Designing a minibinder against a Brassicaceae protease inhibitor

Target, a protease inhibitor or one domain of it: MSSECAGKNSWPELLGTNGDYAASVIERENSRVDAMVILDGTPVTGDFRCDRVRVRVNRNRIVVQVPTTG

Starting binder, 91 residues: SELEEEKEALLEALIRAFDRLIEAVKNSPDGIDSPEAKRALKRVQRLRKAIDEFYKKNDPEKYKARRKYWEDYSDEEMEAADRSYLEDLAQ

This is the structural model for those sequences.
């Protein structure tokens, strides 16, 4: 199986940061991904993509899950 | 490309604006209520909107996806979320 996600694919250091900040850091560090801030618990598609990071935040837009490509 | 450079400049500016905001909150006895922190917060808000306008113009589908979950948040609600984050950092 070839690697599906080249480059940095996980940002543990962004847990607990502001979601807009985190999305900006992610896109700066990997220009091939789109980072989108979503409310944790929001229904999302079940497909897997290497060019997508869902930044899951609480209602105060604080990152509550380690952002990872998928 | 020129669009990728513009995107990177906006992203870097927002990152730096958050850094300055955090510094202003931590270095002022008035915290988020200091003039420096208030100015820094408004700059963050302007850059957030500038990034949205960049995507609205250059990648409308990404713009729509970025706004989908937050269309109902007023400017006041977005500011309240930012303040709550900063209050947690000050502790």
């Amino acid at each position: 199986m070839s690697s599906e996600c080249a480059g940095k694919n996980s940002w543990p250091e962004l847990l607990g940061t502001n979601g807009d900040y985190a999305a900006s850091v992610i896109e700066r560090e990997n220009s091939r991904v789109d980072a989108m801030v979503i409310l944790d618990g929001t229904p999302v598609t079940g497909d897997f993509r290497c060019d997508r990071v869902r930044v899951r935040v609480n209602r105060n837009r604080i990152v509550v899950q380690v952002p990872t490509t998928g | 490309s020129e669009l990728e450079e513009e995107k990177e400049a906006l992203l870097e500016a927002l990152i730096r604006a958050f850094d300055r905001l955090i510094e202003a909150v931590k270095n002022s006895p008035d915290g988020i209520d200091s003039p420096e922190a208030k100015r820094a917060l408004k700059r963050v808000q302007r850059l957030r909107k500038a990034i949205d306008e960049f995507y609205k113009k250059n990648d409308p589908e990404k713009y729509k996806a970025r706004r989908k979950y937050w269309e109902d948040y007023s400017d006041e609600e977005m500011e309240a979320a930012d303040r709550s984050y900063l209050e947690d950092l000050a502790q």

The site on the target comprised a helix bearing D20, Y21, S24, V25, E27 and R28, strand residues D34 to L39 and V57, and loops that included T17, N18, T42 and N58 to I62. The binder faced it with four helices and the loop between the last two. Each mutant was made from the best design so far, the incumbent, and compared with it. All structures and binding effects here were calculated, and only experiments could confirm them.

1. The replacement D88S, in binder helix 4, left predicted binding about the same. The aspartate had only grazed target I62, and the shorter serine made no lasting contact, so little seemed to depend on it. The starting design remained the incumbent.

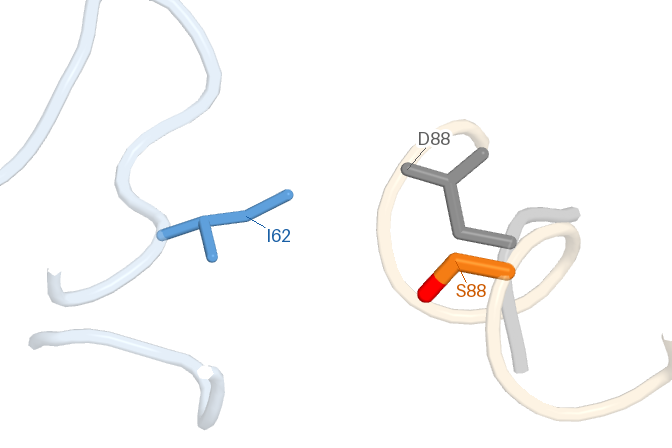
Binder D88S near target I62, with the old side chain gray, the new one orange and the target's residues blue. Only one of the repeated predictions is pictured each time, with dashes for its possible hydrogen bonds; only those that persist from model to model count as bonds in the text.

2. L11F, in helix 1, was predicted to diminish binding greatly and was dropped. Phenylalanine lay against target S24 and E27, as leucine had. Elsewhere, binder Y73 gained contact with target R59, but binder I15, Y55 and W70 lost contacts with target Y21, E27 and I38, respectively. The bulkier ring may have disturbed the seating of the whole binder.

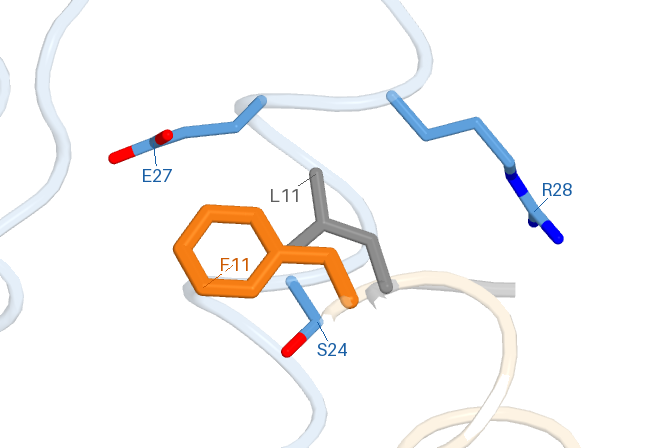
Binder L11F with target S24, E27 and R28.

3. W70A in the loop and Y85L in helix 4 together ranked far lower and were discarded. The tryptophan had hydrogen-bonded to the backbone of target V37 and nestled among V37, I38, L39, V57 and R61; alanine kept none of this. Leucine retained target N18 but lost T17 and I62, and binder Y73 lost its hydrogen bond to the target R59 backbone. Removing large aromatic surfaces probably explained the fall, though the blame could not be divided.

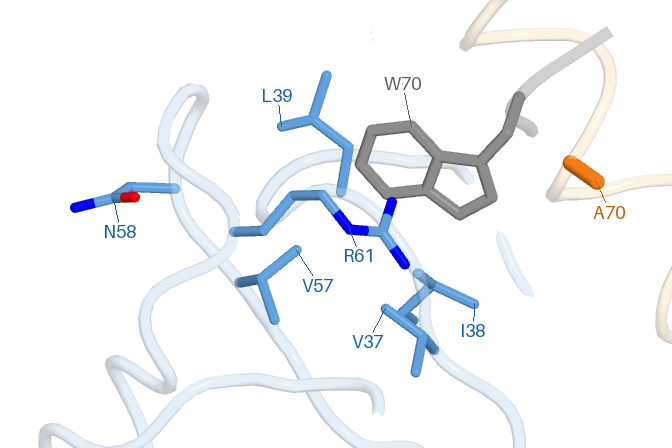
Binder W70A with target V37, I38, L39, V57, N58 and R61.

4. L14Y and I15Y, both in helix 1, made the mutant far less likely to bind, by the model, and were rejected. Binder L14 had just brushed target D20 and S24, while I15 had rested against Y21, S24, V25 and R28. The mutant could not be placed reliably on the target, so its contacts were unknown. Crowding between the two helices was plausible but unproven.

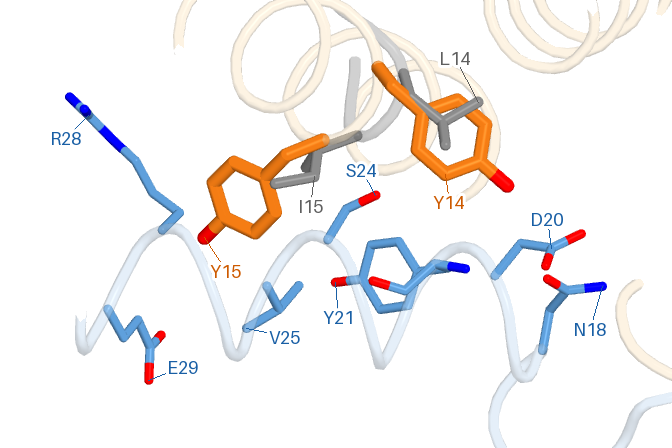
Binder L14Y and I15Y with target N18, D20, Y21, S24, V25, R28 and E29.

5. K7R and E12D, in helix 1, gave a predicted gain. The lysine had made no persistent contact, whereas arginine formed a salt bridge with target E27. Aspartate preserved the glutamate's salt bridge with target R28 and also lay against that residue, as binder E8 now did. Better pairing with these adjacent, opposite charges may have helped, but neither replacement was tested alone. Both passed into the new incumbent.

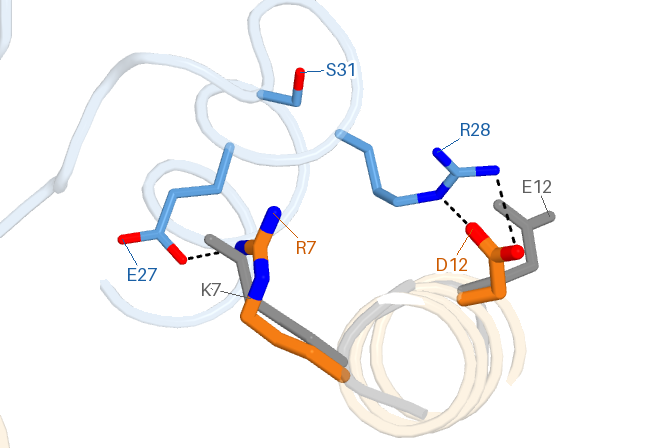
Binder K7R and E12D with target E27, R28 and S31.

6. F18M in helix 1 and A81H in helix 4 were together expected to hurt badly, and the incumbent stood. Methionine kept the phenylalanine's contacts with target N18 and Y21. Histidine still touched target R61 but exchanged the alanine's contact with N60 for a hydrogen bond to the R59 backbone. Binder I15 lost target Y21, and binder W70 lost I38 and L39. The new bond apparently could not offset looser packing, whichever replacement caused it.

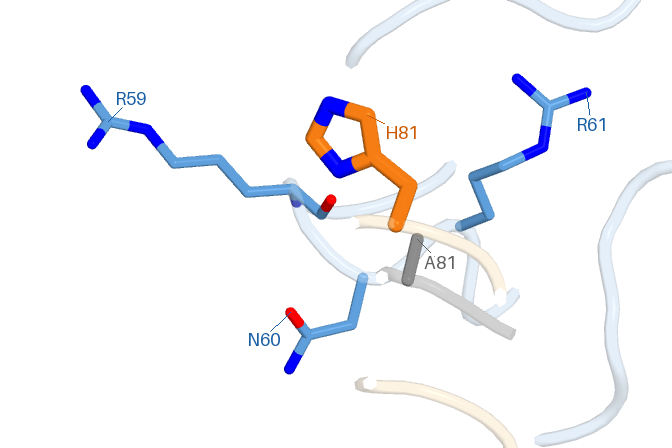
Binder A81H with target R59, N60 and R61.

7. L11M and L14K, in helix 1, brought a large predicted loss and were not kept. Binder L11 had been touching target S24, E27 and R28; methionine reached only S24. Lysine turned a glancing contact into hydrogen bonds with target S24 and the D20 backbone. However, binder E8, I15 and A65 lost target R28, Y21 and M36, respectively. Again, added hydrogen bonds seemed poor compensation for lost packing.

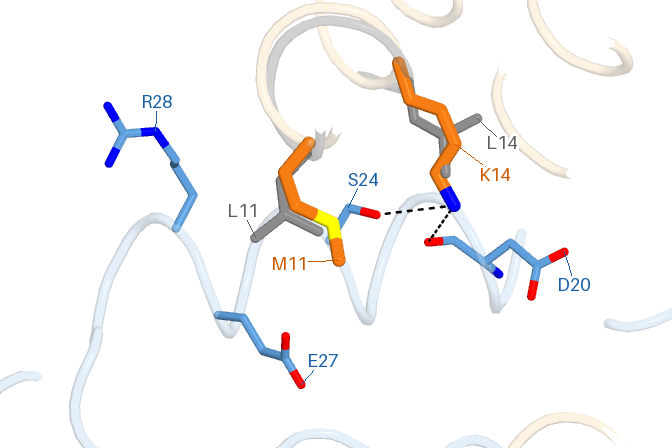
Binder L11M and L14K with target D20, S24, E27 and R28.

8. E8K and F18Y, in helix 1, ranked level with the incumbent, which stayed. Lysine lay against target R28 as glutamate had, despite the reversed charge. Tyrosine retained target N18 and Y21, adding contact with D20 and a hydrogen bond to N18. Both replacements may have been tolerated, or their effects may have cancelled.

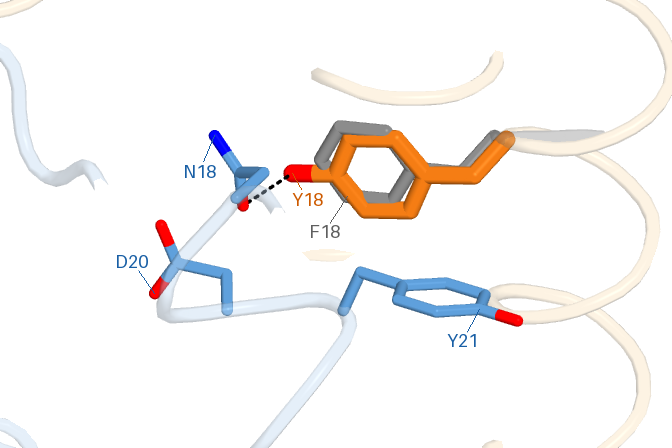
Binder F18Y with target N18, D20 and Y21.

9. I32V, in a binder loop, made no appreciable difference to predicted binding and was set aside. Neither side chain engaged the target, so removing a methyl group here had no evident way to alter the interface.

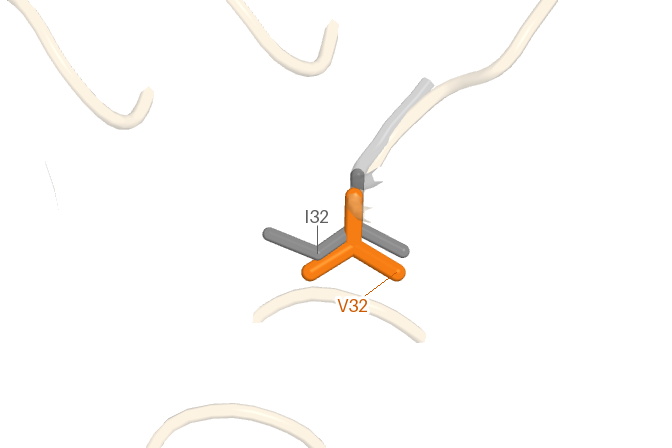
Binder I32V, with no target residue close enough to be drawn.

10. Y55V, in helix 2, was predicted to boost binding, and this mutant became the incumbent. The tyrosine had hydrogen-bonded to target E27, while valine made no stable contact. Binder R66, in helix 3, now formed salt bridges with target E27 and D34, and binder Y69 took over from A65 against target M36. Removing the ring may have let the arginine reach the two acids, trading a neutral hydrogen bond for charged ones.

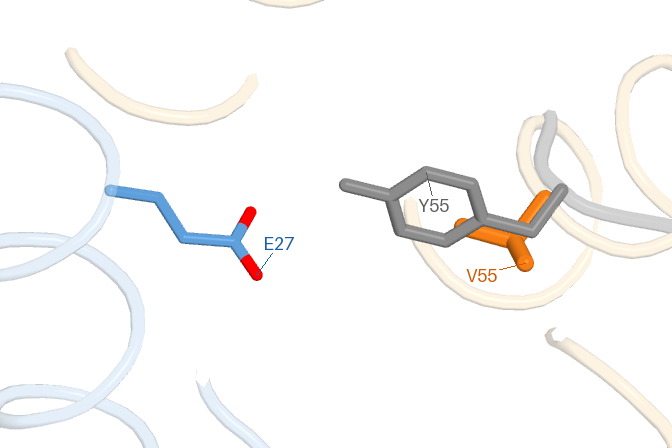
Binder Y55V with target E27.

11. E77K and L89V, in helix 4, ranked higher, and both were carried forward. The glutamate had formed a salt bridge with target R59, which lysine gave up without finding another partner. Neither leucine nor valine at binder position 89 held any contact with the target. The contacts did not explain the gain, and neither replacement could be credited separately.

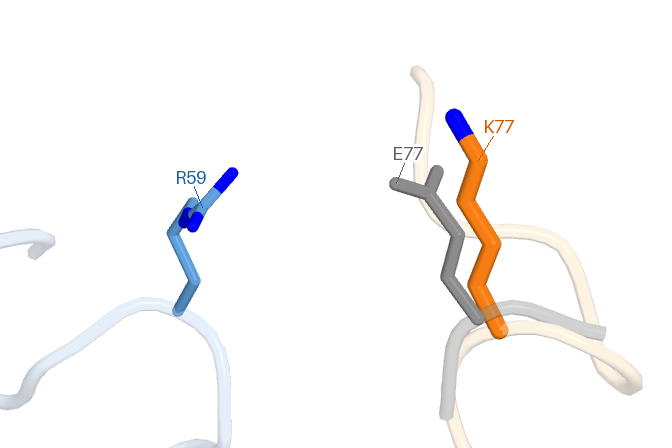
Binder E77K with target R59.

12. D12Y, in helix 1, made binding far less likely, by the model, and was rejected. Tyrosine still lay against target R28 but could not reproduce the aspartate's salt bridge. Since glutamate had also made that bridge, the position appeared to need a negative charge, with contact alone being insufficient.

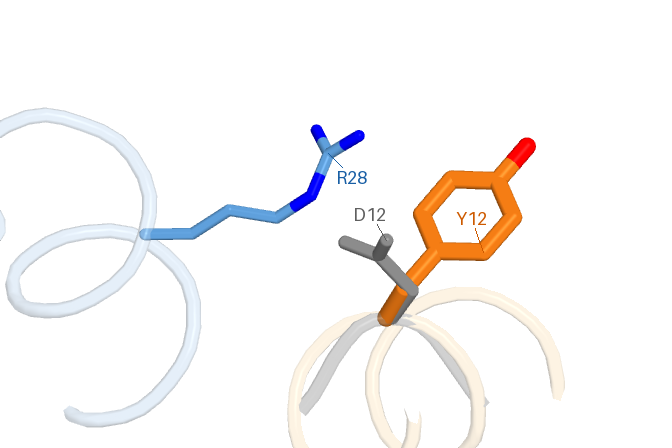
Binder D12Y with target R28.

13. D88S, in helix 4, was tried on the current incumbent and again brought neither a predicted gain nor a loss. As before, a faint contact with target I62 disappeared, consistent with a peripheral role. The aspartate was retained.

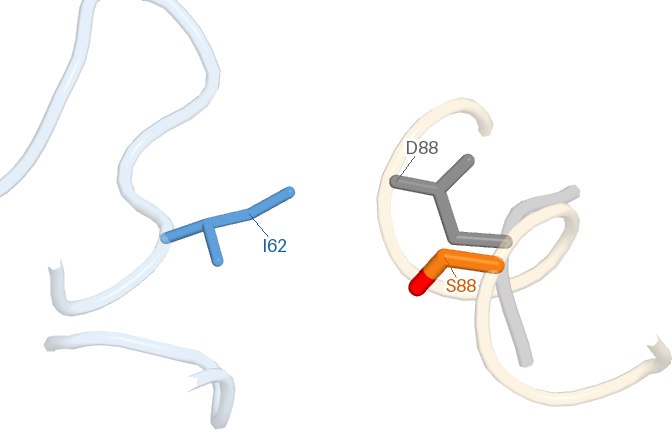
Binder D88S with target I62.

14. L14V in helix 1 and Y73W in the loop were jointly predicted to diminish binding sharply, and neither was adopted. Valine settled against target S24, which leucine had only skimmed. Tryptophan lay along target R59 and R61 but lacked the tyrosine's hydrogen bond to the R59 backbone. Binder W70 also lost target I38, L39 and V57. The larger ring may have displaced this neighbor, although a contribution from L14V could not be excluded.

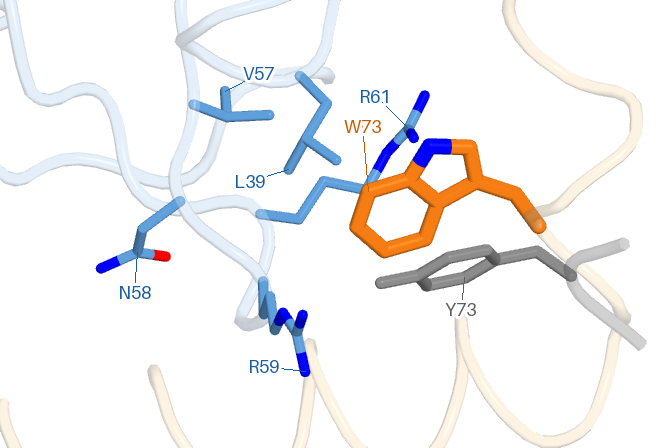
Binder Y73W with target L39, V57, N58, R59 and R61.

15. Y85I, in helix 4, ranked far lower, leaving the incumbent in place. The tyrosine had spanned target T17, N18 and I62, whereas isoleucine scarcely reached N18. Binder I15 and A81 also lost target Y21 and N60, respectively. Leucine had likewise lost reach here in mutant 3, suggesting that these shorter aliphatic chains could not cover the same surface as the ring.

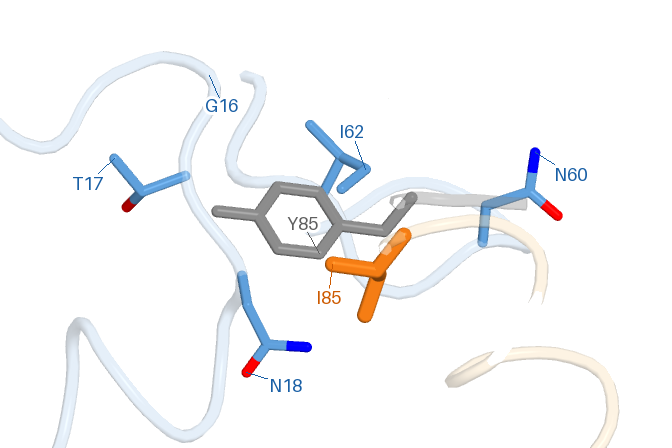
Binder Y85I with target G16, T17, N18, N60 and I62.

16. Y69R, in the loop, was expected to hurt binding and was not retained. Arginine kept the tyrosine's contacts with target M36 and I38 but lost T42, and gained no salt bridge. An aromatic ring probably suited this largely nonpolar patch better than a flexible, charged chain.

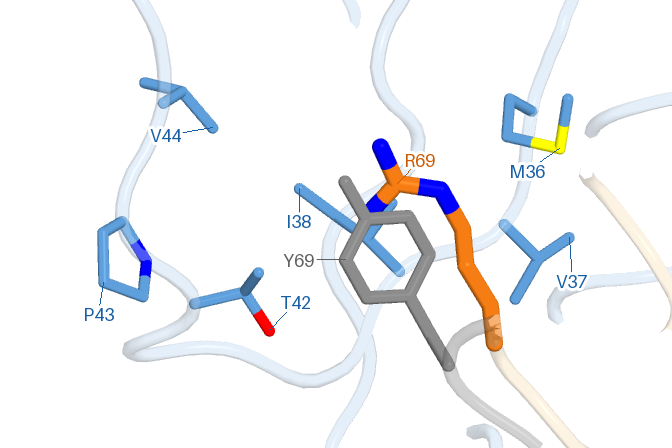
Binder Y69R with target M36, V37, I38, T42, P43 and V44.

The best design overall was mutant 11, carrying K7R, E12D, Y55V, E77K and L89V. It ranked far higher than the starting binder, and its interface was predicted with confidence.

Final binder: SELEEEREALLDALIRAFDRLIEAVKNSPDGIDSPEAKRALKRVQRLRKAIDEFVKKNDPEKYKARRKYWEDYSDEKMEAADRSYLEDVAQ

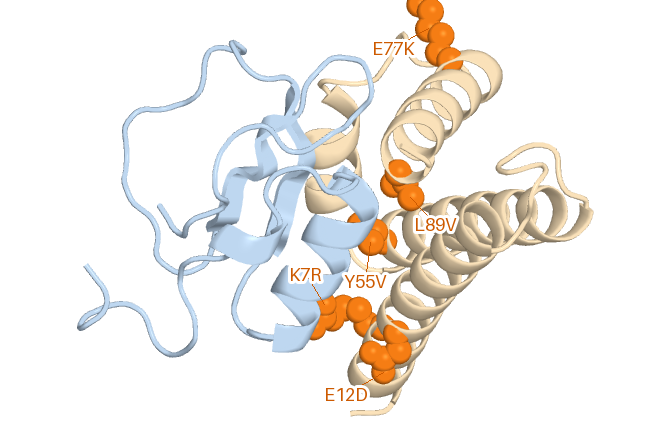
The whole final complex, with the target pale blue, the binder pale orange and the side chains that differ from the start as orange spheres.

Against the target helix, the predictions favored close packing bordered by complementary charges. Binder L11, I15 and F18 supplied the packing, with leucine preferred to phenylalanine at 11 and tyrosine apparently tolerated at 18. An acid at binder position 12 paired with target R28. Binder R7 and R66 paired with target E27, R66 also with D34, and binder R48 with target D20. Valine was favored over tyrosine at binder position 55, perhaps because it left room for R66.

Across the target's strands and loops, the predictions favored aromatic side chains: binder Y69 over target M36, I38 and T42; W70 among V37, I38, L39, V57 and R61; Y73 bonded to the R59 backbone; and Y85 across T17, N18 and I62. The evidence was clearest for Y69 and Y85, which were replaced singly. Binder positions 32 and 88 accepted the small changes tried.

The predictions argued against removing the acid at binder position 12, shrinking the ring at 85, putting arginine at 69, or adding bulk at 11. Every mutant altered at 14 also fared poorly, though each carried a second replacement. Above all, they disfavored gaining a local hydrogen bond or contact at the cost of the packing around binder I15 and W70.